Side-chain swaps in a minibinder against a Clostridium SseB domain protein

The target was the SseB protein N-terminal domain-containing protein from an unclassified Clostridium.

Target sequence: MKEVYNMIDSNGPVLNTRLVNAMQEMLKDNNEKTRSKMISALMGSTMLSPVVRQIAVTEEAMKQGNARFKFTMIQNDKGDKYFMAFTDWASLNKWKKEEGQQVVHMEFDDFAAIVLRKGSNMAGFVINPYGENVTIPRELIISLKKQKDERNNH

Starting binder sequence: MRVRKRPPLTPKERAELARKAAREAREAGASEEEVRAAVAFALSQYGGDLEILFEEDDVEEIR

This is the structural model for those sequences.
């Protein structure tokens, strides 16, 4: 079950140094090696995704893992919508400095689930939009999930 | 609140990056679907301003 955190009650530090370094390398030289290194780091990372509030319908629903979240999103000038991912609180605070800002901890599979949910028009997610601002597009998410599923099936 | 990003690629630069990403992926043995994903990933890092949505339309249930 996903829990909501804020900066004060953050359940420990959230650091993604390997991913941050890999993103910066890719931005300096966008090639297959740097993209592959960044993807490798991404697949092992847990990041912060801001939520407006957790929508909990009942205490029983929350105990069953049915808590719902209202994610803060970002869009481009064509109207493509993305979830936000932050590698750390410092990166999030470039967007907004509020101790009460709530987040959910999200792994790649969590982002893939909400981006690829049936009927969803989400274009992907953006890592550190006020920093490195690396876009993980829907087409890549689909490909990575397919590759991950194929590895598990041998 | 608006986020200005890396400058958009010129059409020539975009075509060159797309061709390079596709070639690199094919040389690594990627399927055509994986090639398209690699191109999309490479290109998506350039251009486009971003703007926070005031309230998201999606409500997601996550465990």
């Amino acid at each position: 079950m996903k829990e909501v955190y804020n900066m004060i009650d953050s359940n420990g530090p959230v650091l993604n140094t390997r991913l941050v370094n890999a993103m910066q390398e890719m931005l300096k030289d966008n090639n297959e090696k740097t993209r592959s290194k960044m993807i490798s780091a991404l697949m092992g990372s847990t990041m912060l995704s801001p939520v407006v509030r957790q929508i909990a319908v009942t205490e029983e629903a929350m105990k069953q893992g049915n808590a719902r979240f209202k994610f803060t999103m970002i869009q481009n000038d064509k109207g493509d919508k993305y979830f936000m991912a932050f590698t750390d609180w410092a990166s999030l605070n470039k967007w907004k400095k509020e101790e009460g800002q709530q987040v959910v901890h999200m792994e790649f599979d969590d982002f893939a689930a909400i981006v690829l949910r049936k009927g969803s028009n989400m274009a992907g997610f953006v890592i550190n939009p006020y920093g490195e601002n690396v876009t993980i597009p829907r087409e890549l998410i689909i490909s990575l999930k397919k590759q991950k599923d194929e590895r598990n099936n041998h | 609140m608006r986020v200005r990003k890396r400058p958009p690629l010129t059409p020539k630069e975009r075509a060159e990056l797309a061709r390079k990403a596709a070639r690199e992926a094919r040389e690594a043995g990627a399927s055509e679907e994986e090639v398209r994903a690699a191109v999309a990933f490479a290109l998506s890092q350039y251009g486009g301003d971003l703007e926070i949505l005031f309230e998201e339309d999606d409500v997601e249930e996550i465990r």

Every structure and effect on binding below came from a prediction model, so each is a plausible estimate and none was measured.

The first mutant, E56D+I62L, left predicted binding about the same. Binder E56 had rested against target K70 and F71, whereas the shorter aspartate only grazed K70. Leucine at strand position 62 kept target F71 and M106 but lost K2 and F69, apparently at little cost. The starting design remained the running best.

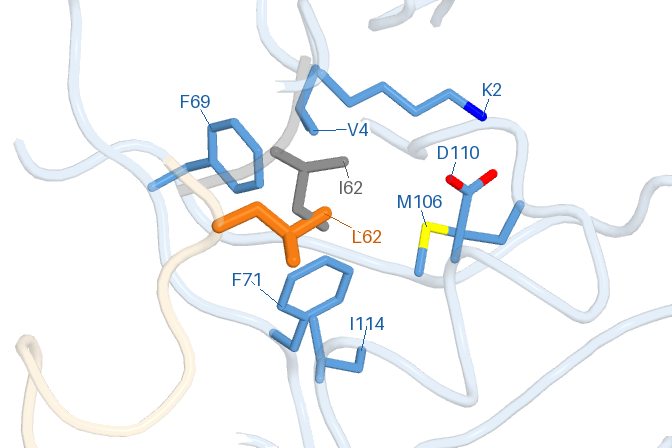
I62L near target F69, F71 and M106, with the old side chain gray, the new one orange and target residues blue. In every panel, a dashed line is a polar contact in that particular model; the text follows the consensus of the predictions, so the two can differ.

M1F+F41W was predicted to impair binding. Binder F41, in the second helix, sat among target M26, R35, M38, I39, I136, P137 and L140. Tryptophan kept these mostly nonpolar neighbors and hydrogen-bonded to the target T135 backbone. However, binder K5 lost target N133, and F1 only brushed target W95 and Y130, where methionine had nestled. These losses may have outweighed the new bond.

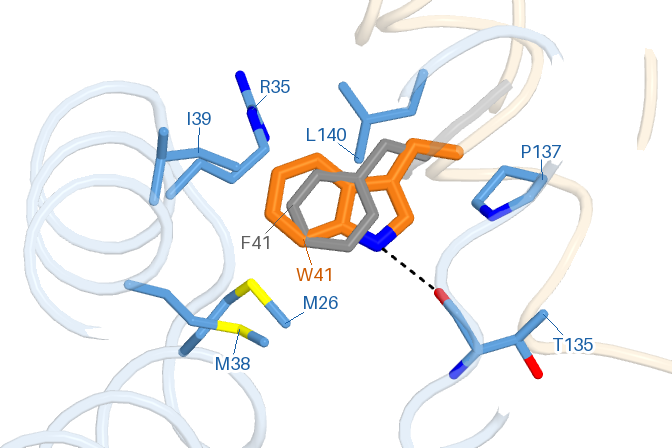
F41W among target M26, M38, I39, T135 and L140.

With E34D+E51F, predicted binding was essentially unchanged. Binder position 34 traded contact with target Q147 for a hydrogen bond to S143. In the binder's long loop, F51 retained the backbone pairing with target Q75 and added contact with N76 and D77, polar residues that probably offered a ring little.

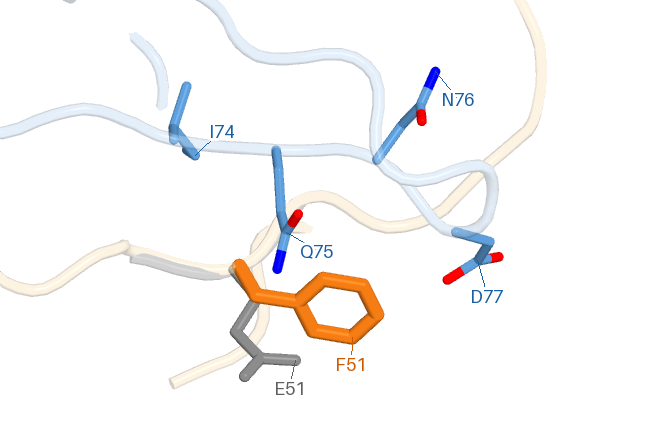
E51F beside target Q75, N76 and D77.

E34T+L53M made no appreciable difference to predicted binding. Threonine hydrogen-bonded to target Q147. Methionine reproduced the role of binder L53, pairing with the target M73 backbone and lying against M73, Q75 and K81, which suggested that another long hydrophobic side chain could serve there.

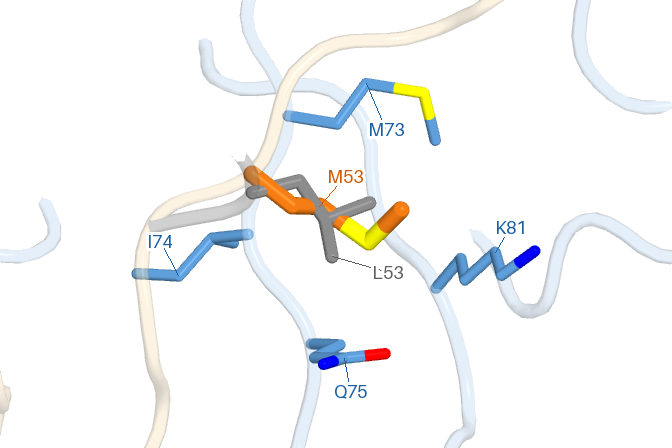
L53M with target M73, Q75 and K81.

For E33D+E56D, predicted binding stayed level. Binder position 33, in the second helix, exchanged a hydrogen bond to target S143 for a salt bridge to K146. D56 again drew back from target K70 and F71, while binder V59 picked up K70, perhaps compensating.

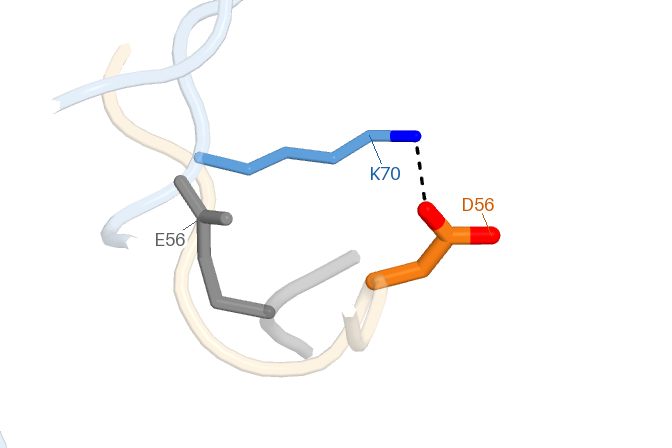
E56D near target K70, with the old binder laid onto the new pose.

S44Y+D57W weakened predicted binding. Tyrosine contacted target T135 and P137, as serine had. Binder D57 had only skimmed target M73, whereas tryptophan paired with the F71 backbone and reached F83 and M122. Those added contacts did not explain the decline, although crowding at helix position 44 was one possibility.

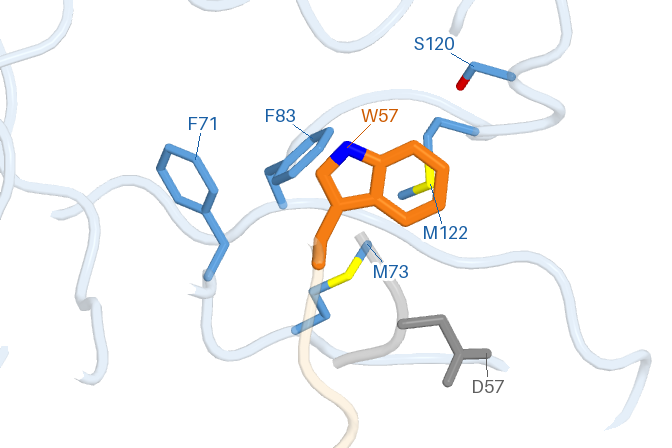
D57W near target F71, F83 and M122, with the old binder laid onto the new pose.

E34M+F41Y was predicted to impair binding severely. The binder could not be placed reliably, leaving no new contacts to read. Since binder position 34 had tolerated other swaps, suspicion fell on Y41, which might have pushed a hydroxyl into the largely hydrophobic pocket that held phenylalanine.

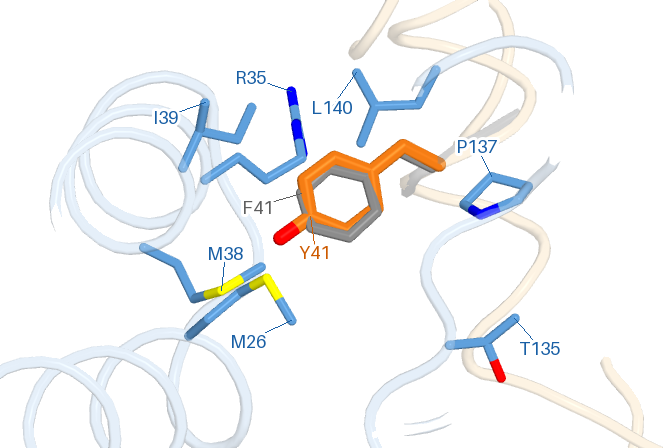
F41Y with target M26, M38, I39, P137 and L140.

Predicted binding was weaker for K5Y+L53Q. Tyrosine still touched target N133 but lacked the hydrogen bonds that binder K5 had made to its side chain and backbone. The polar glutamine lost leucine's backbone pairing with target M73 and its contact with Q75 and K81. Either loosened loop could have been responsible.

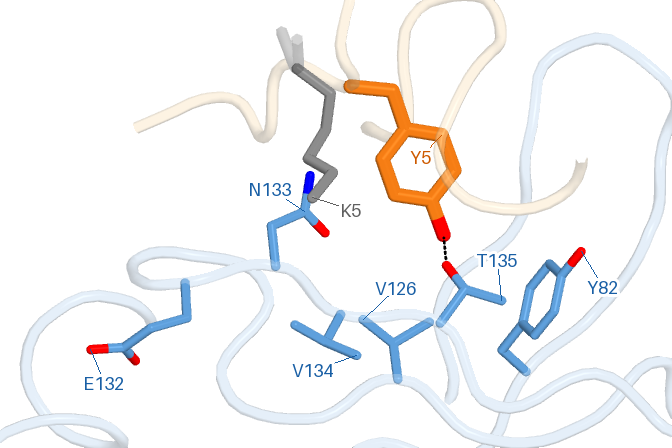
K5Y near target E132, N133 and T135.

R36K+E60L had little effect on predicted binding. Lysine gave up a marginal contact with target E139. Binder E60 had hovered near target A67 and R68, whereas leucine settled against the hydrophobic F69, F71, M106 and I114. Losses elsewhere, including the bond from binder E33 to target S143, may have offset this favorable match.

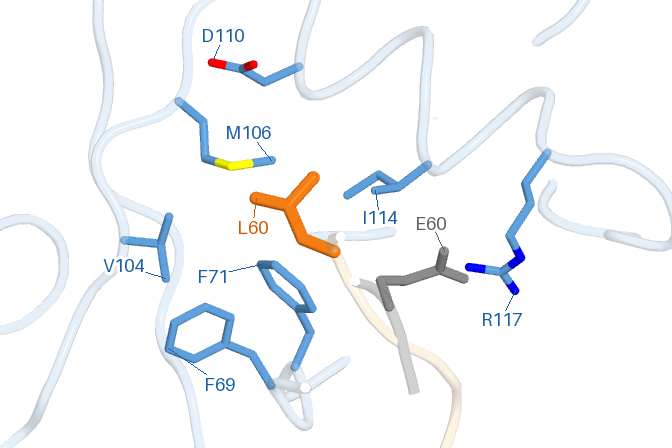
E60L among target F69, F71, M106 and I114.

Q45E+L53V made predicted binding much weaker. Glutamate, in the second helix, kept the hydrogen bond to the target T135 backbone but lost M26, and its charge probably sat poorly beside the hydrophobic pocket. The shorter, branched valine lost the pairing with target M73 and scarcely reached Q75. The cost could not be divided between the swaps.

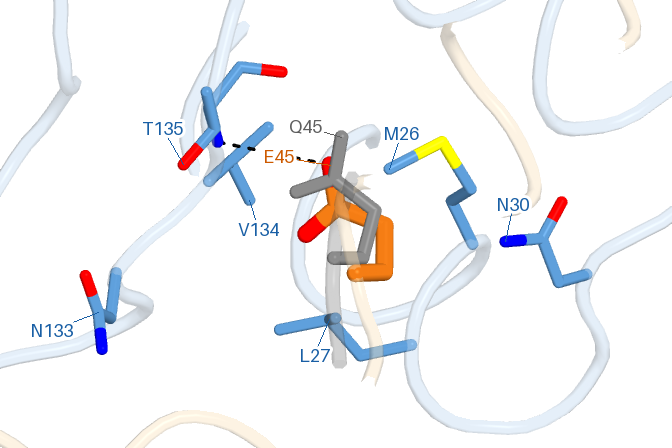
Q45E near target M26, V134 and T135.

V3I+I52V was predicted to improve binding. In the binder's N-terminal loop, V3 had contacted target Y130, and the longer isoleucine also reached I74 and P129. Binder V52 kept target I74 and W95 while releasing M84. Both side chains now met I74, so they may have shared that nonpolar surface more comfortably. This mutant became the running best, and both swaps were carried forward.

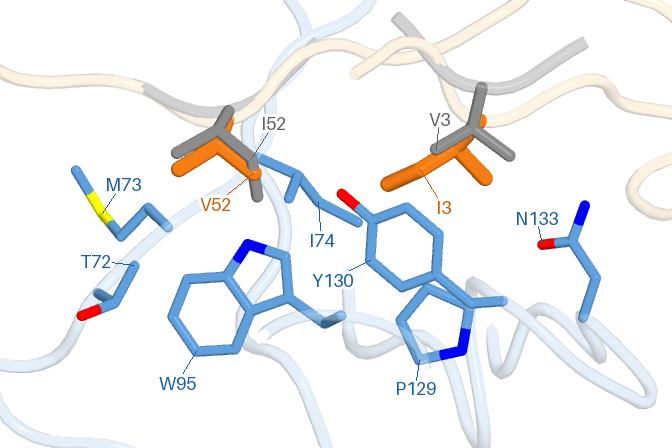
I52V and V3I around target I74, W95, P129 and Y130.

Against the new running best, K5I+E51K gave weaker predicted binding. Binder K5 had hydrogen-bonded to target N133 and T135, which an isoleucine side chain cannot do. Binder K51 preserved the backbone pairing with target Q75. Together with the K5Y mutant, this pointed toward a need for polar contacts at position 5, though neither swap was tested alone.

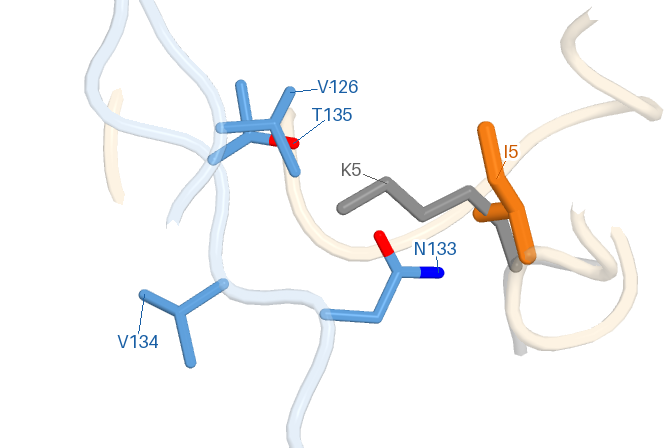
K5I beside target N133, V134 and T135.

E24R+L53V reduced predicted binding. Binder E24, in the first helix, had formed a salt bridge with target R35 and a hydrogen bond to the E32 backbone. Arginine lost both, plausibly through repulsion from R35. Valine kept the pairing with target M73 this time but fell short of K81, so both swaps may have contributed.

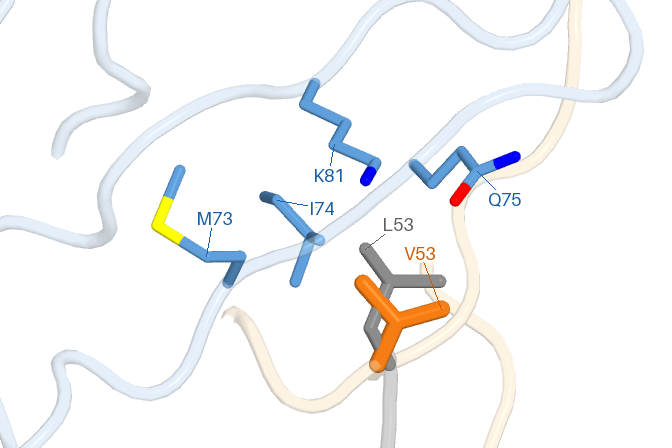
L53V with target M73, Q75 and K81.

S44H+R63L was predicted to impair binding. Histidine stayed against target T135 and P137, and leucine gave the previously unengaged binder C-terminus contact with target V4 and M7. Nearby, binder I62 lost target F69, and binder D58 switched from target R117 to K70. The contacts gave no clear cause, but a ring at position 44 had again accompanied a decline.

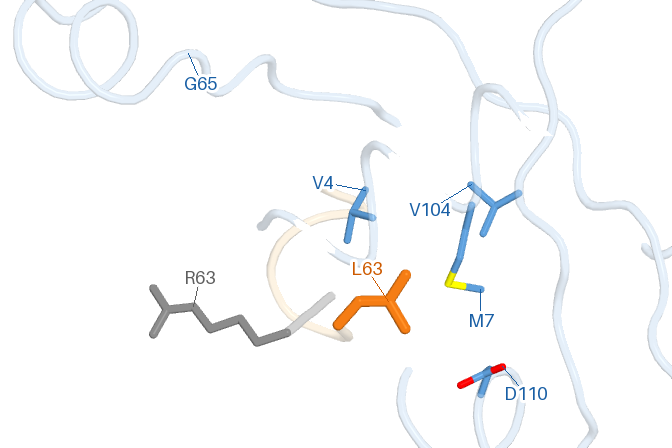
R63L near target V4 and M7.

With R36K+A37F, predicted binding was far weaker, and no trustworthy arrangement of the complex emerged. R36K had been tolerated alongside E60L, making A37F the likelier cause. Binder A37 had sat directly against target L140, where a phenyl ring might have wedged the second helix away.

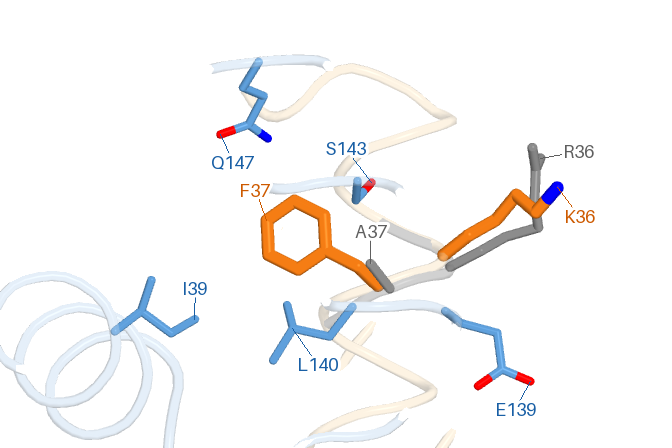
A37F and R36K with target I39, E139, L140 and S143.

M1Q+R63Q strengthened predicted binding. Binder Q1 only grazed target Y130, where methionine had made fuller contact, and binder Q63 came faintly within reach of target M1 and R117, where arginine had held no stable partner. Such slight terminal contacts did not explain the gain. Both swaps joined the running best.

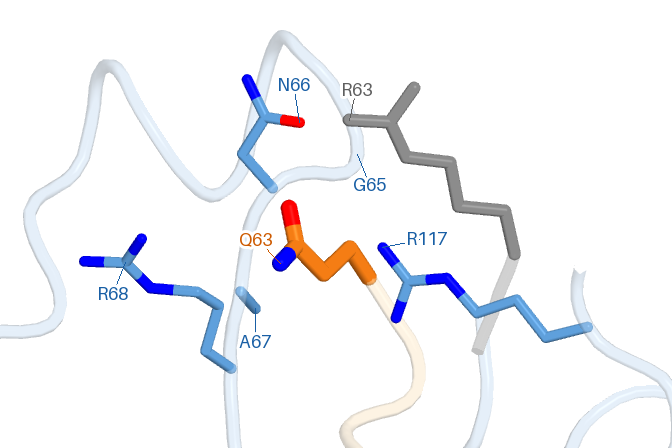
R63Q near target A67, R68 and R117, with the old binder laid onto the new pose.

Predicted binding was stronger with A28R+E60Y. In the first helix, arginine kept alanine's contact with target E32 and added a salt bridge to it. In the running best, binder E60 had touched target F83 and formed a salt bridge with R117. Tyrosine instead paired with the target F69 backbone and lay against F71, M73, F83, I114 and R117. Charge pairing and aromatic burial were both plausible contributors, and this mutant became the running best.

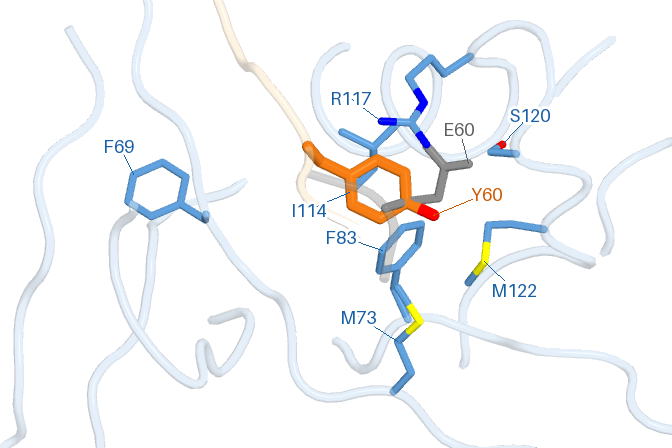
E60Y among target F69, M73, F83, I114 and R117, with the old binder laid onto the new pose.

F41P+S44E was predicted to impair binding greatly, and the complex could not be modelled with confidence. Proline removed the ring that had filled the pocket around target M38 and L140, and probably distorted the second helix. Glutamate put a larger, charged group where serine had hydrogen-bonded to the target T135 backbone. Neither swap was kept.

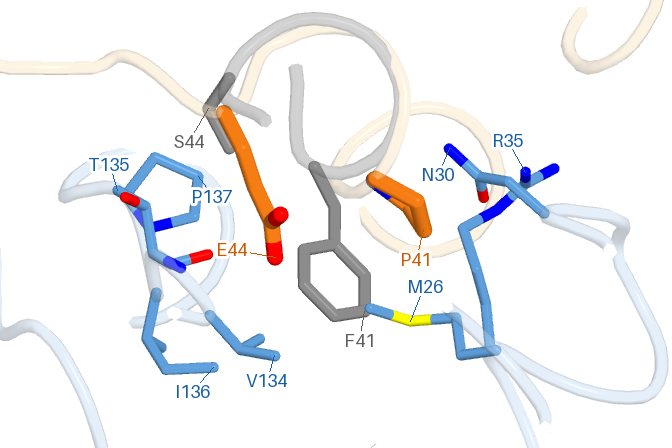
F41P and S44E near target M26, R35, T135 and P137, with the variant laid onto the earlier design's pose.

The best design overall carried M1Q+V3I+A28R+I52V+E60Y+R63Q. Its predicted binding was much stronger than that of the start, and its interface was modelled with confidence.

Final binder sequence: QRIRKRPPLTPKERAELARKAAREARERGASEEEVRAAVAFALSQYGGDLEVLFEEDDVYEIQ

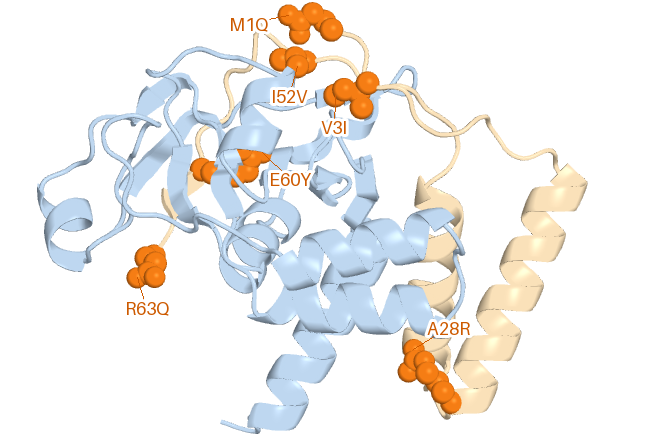
The whole final complex, with the target pale blue, the binder pale orange and side chains that differ from the start as orange spheres.

The predictions favored a helical anchor combined with extended segments lying along the target, although paired swaps left each residue's role an inference. The anchor was binder F41, in the pocket lined by target M26, M38, I39, I136, P137 and L140, flanked by small residues at binder 37 and 44 and a neutral glutamine at 45. On the first helix, an acid at 24 and a base at 28 complemented target R35 and E32.

Outside the helices, the favored binder had isoleucine at 3 and valine at 52 around target I74, a hydrogen-bonding lysine at 5 for target N133, and leucine or methionine at 53. Binder Y60 and I62 covered the hydrophobic surface around target F69, F71 and I114. The backbones of binder 51, 53, 60 and 62 paired with target Q75, M73, F69 and A67, respectively.

The predictions argued against replacing binder F41, even with another aromatic, adding bulk at 37 or 44, putting an acid at 45, reversing the charge at 24, making 5 hydrophobic, or making 53 short or polar. Binder positions 33, 34 and 56 tolerated modest polar swaps, and extra hydrophobic contact alone did not reliably strengthen predicted binding.